Mutation trials on a minibinder against single-stranded DNA-binding protein

The target was single-stranded DNA-binding protein, which coats and protects exposed DNA strands. The sequence used, possibly one domain of the protein, was: MAGETVITVVGNIVADPELRYTQSGAAVCSFRIASTPRVFDKQTQDYRDGEPLYLSCSVWREPAEHVAESLQRGARVIVQGRLKQRSYEKDGEKRTVVELDVDEIGPSLRYATVKVQKAQRSGGDGGLRPQQAPRGGGDPWATQGARSAASSGGQRSFDDEPPF

The site considered here was a surface built mostly from strands and loops, with a mixture of polar, charged and hydrophobic side chains.

The starting binder was an 80-residue minibinder: HRKISYKEFLYAYKKGGVKAIKKLVKEVAPKEDLEILLEIINEGDTLLKGLEELSEDEKAKTLYSMYEYQNSSYFEDLDQ

Structure prediction before any mutation:
């Protein structure tokens, strides 16, 4: 739509994407990205790193499920979407947040390769869903604490809930 | 050469932060990967310094994931 602020951001996912469903059953995947702009420095006549941009992102509907299954904390991504600003009051102070409603997202290939798998129709298919995908920031076979925390009686503690 | 394990990475981060991670990467990574891995670690350091809502553990996990992402066969396993 005219008037919407569309941006494209290249950045890294900095917290595990969270897939949720509304009461009406709509899927939404939430995550945050961080991006460091390059800023021209007139004194050096060269570019330097500017302050990082941190942006909360939401993906809706079937793509939300694809994101949750395909991307993880640490992934470098290219995201395009519509900026939204909302305000609310907390403790007598007005708070303003900026969020990105994502229209398109993909992995960056700067440091990695990918193989594309065709998405299956919904209904519990296993075609896109990686079985036992050992995803996740640093815990590729045991999930973040849930499975391995049950192991506090027989496995390493979670302070070092190690992937080995 | 070898890959740095998750536990080894987190331990180094707790003891000496990003500086310790860079030292460890320089010790174990192949020369051909070194430049890219250091770029990834530097980019992660810059990104994570401003994320005050993350604990140091969450920052370390995120940095490890960025490091491991390049070497992951995860995307290839999706074909299987």
């Amino acid at each position: 739509m005219a008037g919407e602020t569309v941006i494209t951001v290249v950045g890294n996912i900095v917290a595990d994407p969270e897939l949720r469903y509304t009461q009406s059953g709509a899927a939404v995947c939430s995550f945050r990205i961080a991006s460091t702009p390059r800023v021209f420095d007139k004194q050096t006549q060269d570019y330097r790193d500017g302050e990082p941009l941190y942006l909360s992102c939401s993906v809706w509907r079937e793509p939300a499920e694809h994101v949750a299954e395909s991307l993880q904390r640490g992934a470098r991504v290219i995201v395009q979407g519509r900026l939204k600003q909302r305000s609310y009051e907390k403790d007598g102070e007005k708070r303003t947040v900026v969020e990105l409603d994502v229209d398109e997202i993909g992995p960056s290939l700067r440091y990695a390769t990918v193989k594309v798998q065709k998405a299956q129709r919904s209904g519990g298919d296993g075609g896109l869903r990686p079985q036992q995908a050992p995803r996740g920031g640093g815990d590729p076979w045991a999930t973040q604490g849930a499975r391995s925390a049950a192991s506090s009686g027989g496995q390493r503690s979670f302070d070092d809930e190690p992937p080995f | 050469h070898r890959k740095i394990s998750y536990k080894e990475f987190l331990y180094a981060y707790k003891k000496g932060g990003v500086k310790a991670i860079k030292k460890l990467v320089k010790e174990v990574a192949p020369k051909e990967d070194l430049e890219i891995l250091l770029e990834i670690i530097n980019e992660g350091d810059t990104l994570l310094k401003g994320l005050e809502e993350l604990s140091e553990d969450e920052k370390a996990k995120t940095l490890y994931s960025m490091y491991e992402y390049q070497n992951s066969s995860y995307f290839e396993d999706l074909d299987q």

All structures were computed, and each effect came from comparing predicted interfaces rather than from measurement. Each trial mutated the best design so far, called the incumbent, and mutations were carried forward only where stated.

1. The predicted effect of D79N on binding, judged against the starting design, was neutral. The starting binder had no reliable placement on the target, so the aspartate at this loop position had no contacts to compare. Asparagine removed the negative charge while keeping a similar shape, and it made no consistent contact with the target.

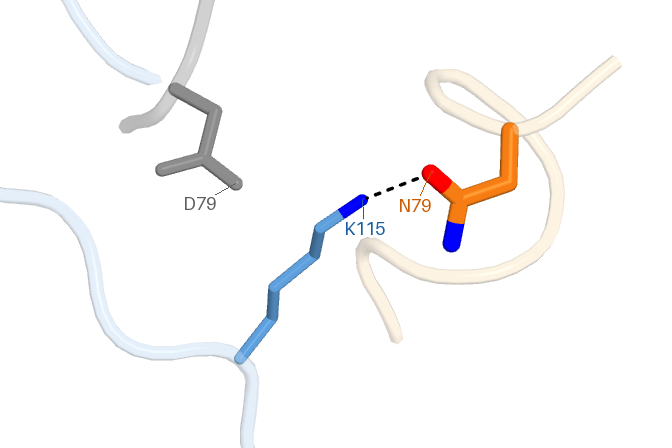
D79N is shown near target K115, with the old binder laid onto the new pose, the old side chain in gray, the new one in orange and the target in blue. Here and below, any dashes link polar atoms that lie close in one sampled model; some don't hold up in repeat predictions, and the text doesn't count them.

2. For Y6I, the computed effect on binding was null. The mutation replaced an aromatic side chain in the binder's first helix with a smaller, branched one. The binder's position was uncertain both before and after, so no contact could be assigned to either residue.

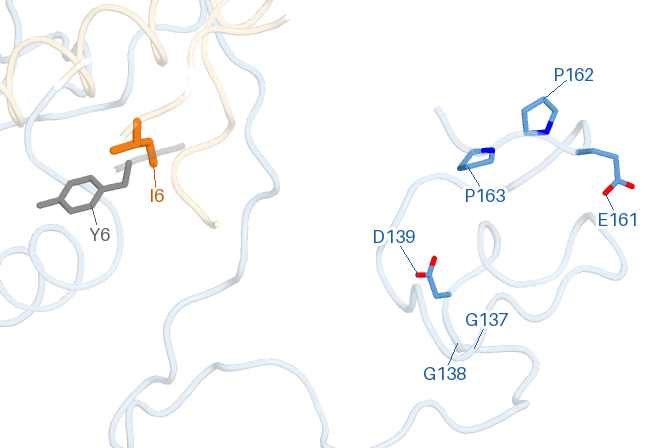
Y6I is shown with target G137, G138, D139, E161, P162 and P163.

3. With D79E applied to the binder, predicted binding stayed flat. Glutamate kept the charge of the loop aspartate and extended its reach by one carbon, but the binder still lacked a well-defined pose.

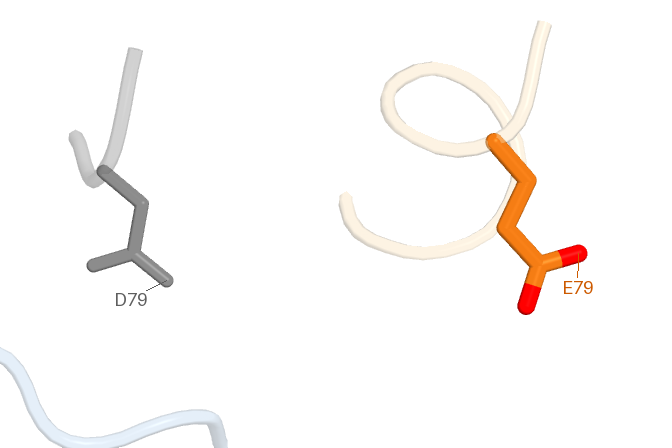
D79E is shown with the old binder laid onto the new pose and no target residue close enough to draw.

4. Against the target, the T62M variant was predicted to perform worse than the incumbent. A small hydroxyl-bearing residue in the binder's fourth helix became a longer, nonpolar one. Neither version could be placed with confidence, so contacts did not explain the decline.

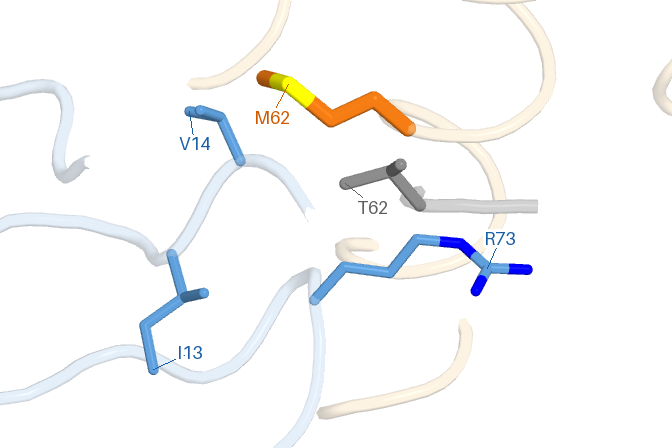
T62M is shown with target I13, V14 and R73.

5. As a variant of the incumbent, L47D was a stronger predicted binder. With leucine at this position in the third helix, the binder had no settled pose. With aspartate it had one, in which D47 hydrogen-bonded to target N12 and T36, rested against target A34 and made a backbone hydrogen bond with target Y54. The short carboxylate probably helped fix the binder in place by accepting hydrogen bonds that a leucine side chain could not. L47D was carried forward.

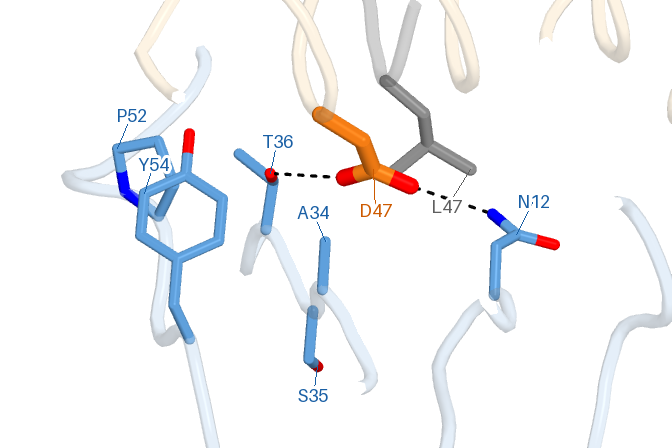
L47D is shown with target N12, A34, S35, T36, P52 and Y54.

6. Introducing E68A+E76S gave tighter predicted binding. Binder position 68, in the fourth helix, had no lasting target contact as either residue. In a binder loop, E76 had only grazed target P140, and S76 made no consistent contact. The pose shifted, however, bringing binder Y69 against target Q72 and letting binder Q70 hydrogen-bond to the backbone of target G74. Removing two negative charges may have helped indirectly, but neither mutation could be credited alone. Both were kept.

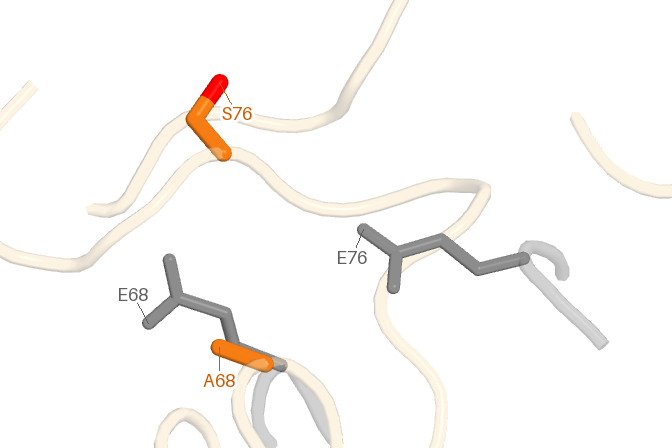
E68A+E76S is shown with the old binder laid onto the new pose and no target residue near enough to draw.

7. Judged against the incumbent, the modelled effect of T46R on binding was an improvement. In the binder's third helix, T46 had touched target T36 and D49 and hydrogen-bonded to the latter. Arginine kept both neighbors, formed a salt bridge with target D49 and added a backbone hydrogen bond with target T36. It also lay against target R38, bringing like charges together, while a similar pairing between binder K61 and target R73 disappeared. The salt bridge and wider contact probably outweighed the new repulsion. T46R joined the incumbent.

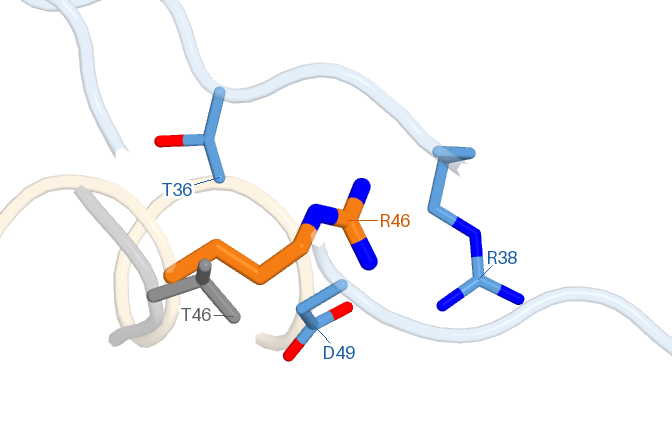
T46R is shown with target T36, R38 and D49.

8. For D47L+S76E, the computed effect on binding was strongly unfavorable. Binder L47 lay against target N12, A34 and S35 and kept the backbone bond with target Y54, but the aspartate's hydrogen bonds to target N12 and T36 were gone. Binder E43 also lost its hydrogen bond to target N12 and its packing against target R76, and binder E39 no longer rested on target Y111. Binder position 76 had no stable contact either way, making D47L the likelier cause, although this trial did not isolate it.

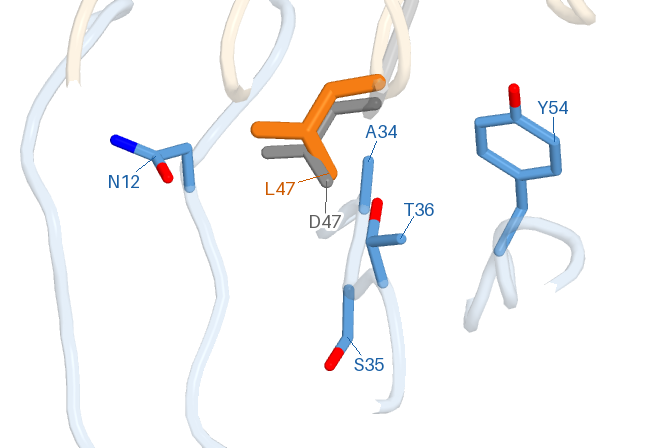
D47L is shown with target N12, A34, S35, T36 and Y54.

9. When M66H was applied, predicted binding went down sharply. M66, in the binder's fourth helix, had packed against target N12 and G74. Histidine kept both contacts and added a hydrogen bond to the backbone of G74. Elsewhere, binder L48 and Y69 lost their packing against target V14 and L71, respectively, and binder K61 approached the like-charged target R73. A rigid, polar ring may have fitted this spot less well than flexible methionine, despite the extra bond.

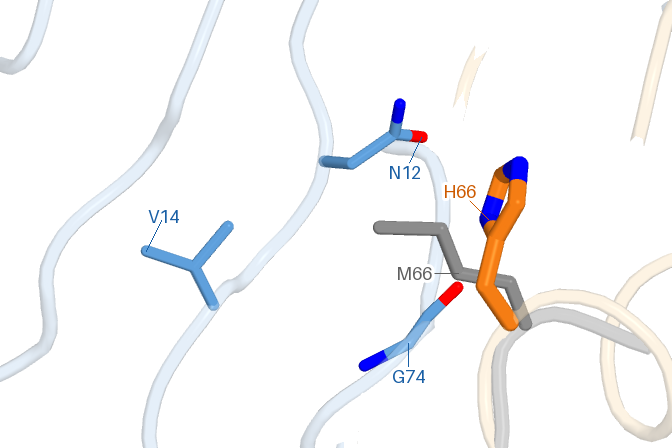
M66H is shown with target N12, V14 and G74.

10. The L54Y variant was predicted to perform better against the target than the incumbent. Leucine at this binder loop position had made no regular contact, whereas tyrosine hydrogen-bonded to the backbone of target V14. Binder K61 gained a salt bridge with target D16 while also nearing target R73, and binder Y69 gained contact with target G74. Packing was lost between binder E43, L48 and Y69 and target R76, V14 and L71, respectively. The new interactions apparently more than compensated, with tyrosine's length and hydroxyl plausibly bringing the backbone within reach. L54Y was retained.

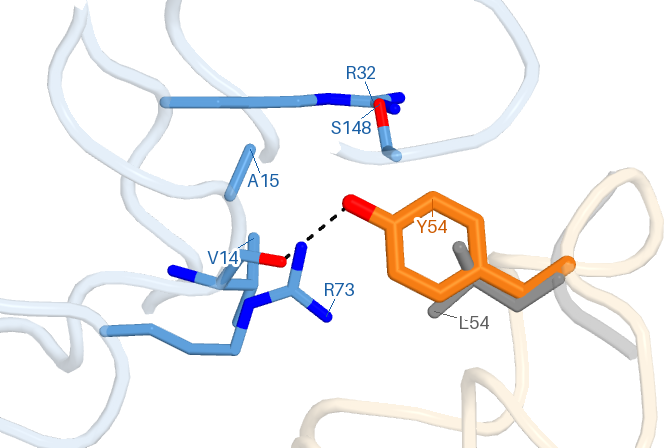
L54Y is shown with target V14, A15, R32, R73 and S148, with the old binder laid onto the new pose.

11. As a variant of this later incumbent, D79N was predicted to be an about equally effective binder. The loop aspartate had no persistent target contact, and asparagine only brushed target Q72. The position seemed too peripheral for its charge to matter much.

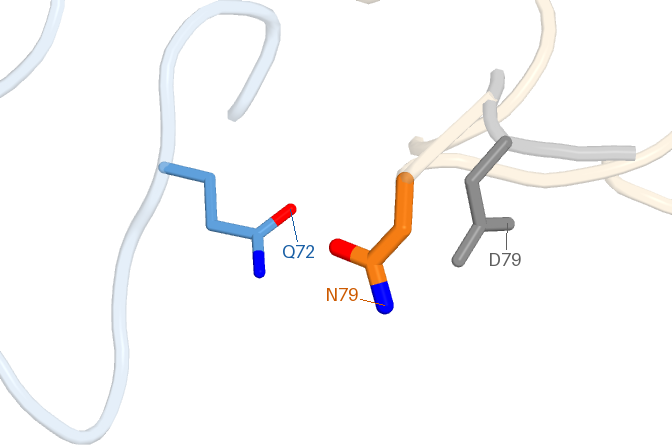
D79N is shown with target Q72, with the old binder laid onto the new pose.

12. Introducing M66T led to looser predicted binding. Where the binder's methionine had lain against target N12 and G74, the shorter threonine made only glancing contact with G74. Together with the histidine result, this suggested that the position needed both reach and a pliable, nonpolar side chain.

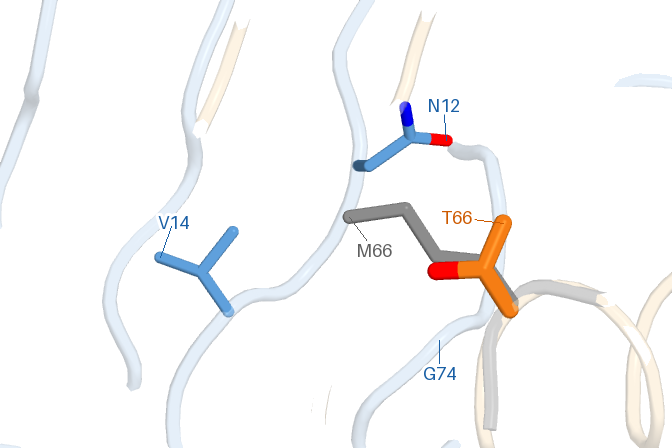
M66T is shown with target N12, V14 and G74.

13. The expected effect of Q70N on binding, relative to the incumbent, was neutral. Q70, in the binder's fourth helix, had hydrogen-bonded to target N12 and the backbone of target G74 and leaned on target R76. The shorter asparagine gave these up and touched target Y111 instead. The contacts did not readily explain why losing two hydrogen bonds cost so little.

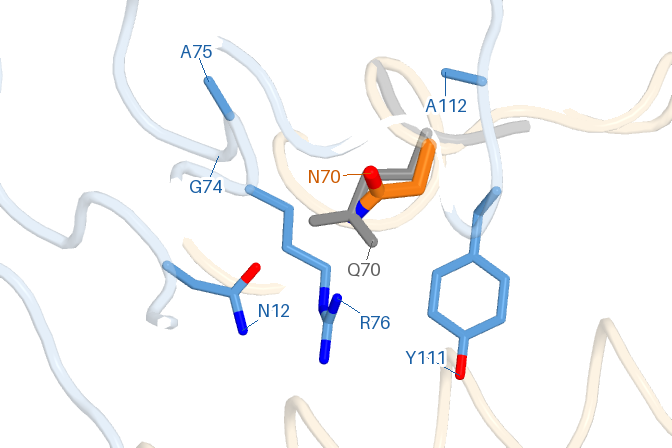
Q70N is shown with target N12, G74, A75, R76, Y111 and A112.

14. For E39F, the modelled effect on binding was unfavorable. E39, in the binder's third helix, had both packed against target Y111 and hydrogen-bonded to it. Phenylalanine preserved only the packing. Placing one aromatic ring beside another apparently did not make up for the lost polar interaction.

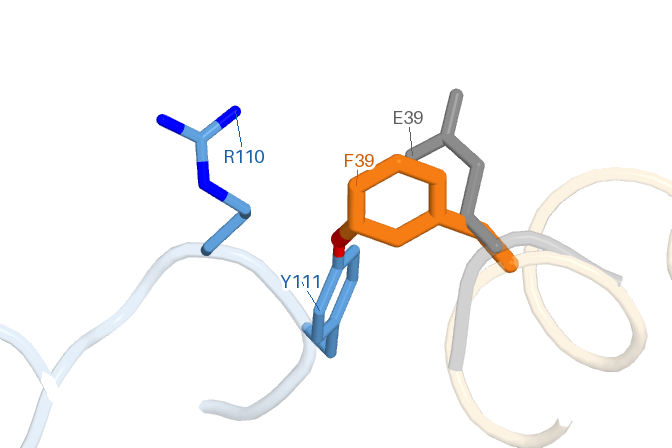
E39F is shown with target R110 and Y111.

15. With D47L+Q80I applied, predicted binding fell steeply. Binder L47 retained contact with target A34 and the backbone bond with target Y54, but again lacked the hydrogen bonds to target N12 and T36. Binder E43 lost its bond to target N12, and binder R46 lost its packing against target T36 and R38. The binder's last residue, at position 80, had no regular contact in either form. Q80I could not be ruled out, but trials 5 and 8 also pointed to D47, which seemed to support its neighbors' contacts as well as its own.

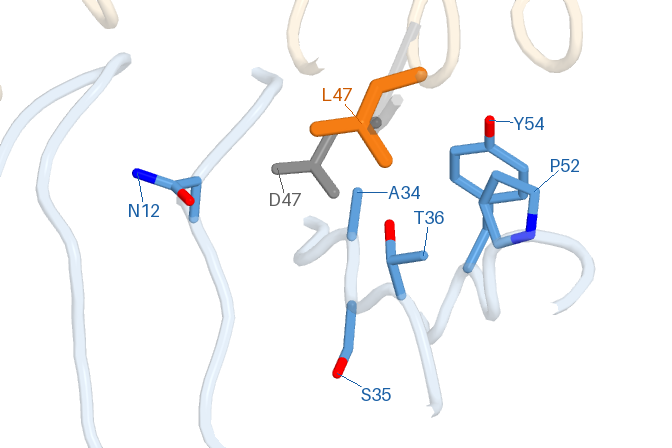
D47L is shown with target N12, A34, S35, T36, P52 and Y54.

16. Against the target, the L51I variant was computed to perform on par with the incumbent. Both isomers at this binder loop position sat against target V14 and Y54, and binder E43 regained packing against target R76. This hydrophobic patch appeared to accept either branching pattern, and the incumbent stayed unchanged.

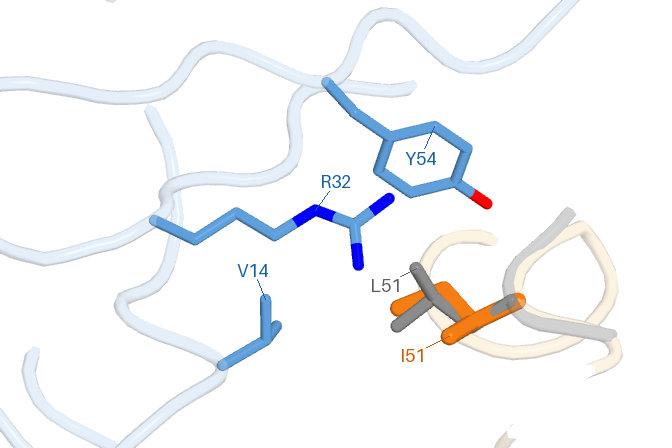
L51I is shown with target V14, R32 and Y54.

The best design overall came from trial 10 and carried T46R+L47D+L54Y+E68A+E76S. It was predicted to bind far better than the starting design, with a confidently modelled interface.

Its sequence was: HRKISYKEFLYAYKKGGVKAIKKLVKEVAPKEDLEILLEIINEGDRDLKGLEEYSEDEKAKTLYSMYAYQNSSYFSDLDQ

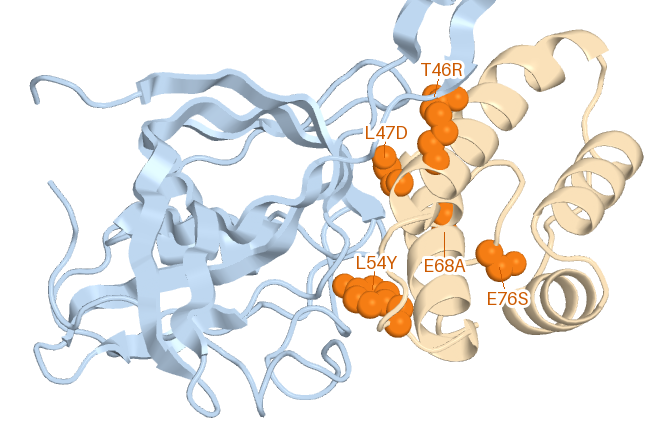
The whole final complex is shown with the target in pale blue, the binder in pale orange and the side chains that differ from the start as orange spheres.

The predictions favored a largely polar interface carried by the binder's third and fourth helices and the loop between them. In the third helix, the clearest preference was for aspartate at position 47, bonded to target N12 and T36. Arginine was favored at binder position 46, opposite target D49, as was a hydrogen-bonding glutamate at 39, beside target Y111. The binder's loop did best with tyrosine at 54, reaching the backbone of target V14, and accepted leucine or isoleucine at 51. Its fourth helix favored flexible, nonpolar methionine at 66 and tolerated glutamine or asparagine at 70.

Other contacts in the final model were not tested by mutation. Binder I36 and I40 packed against target Y111, and binder Y69 against target Q72, G74 and A75. Binder E43, K49, E53, E58 and K61 formed salt bridges with target R76, D49, R32, R73 and D16, respectively.

The predictions argued against replacing the binder's hydrogen-bonding acids at 39 and 47 with hydrophobic residues, and against histidine or threonine at 66. They also disfavored keeping both glutamates at 68 and 76 and, on the weaker evidence of an unsettled pose, methionine at 62, where the final threonine hydrogen-bonded to target R73.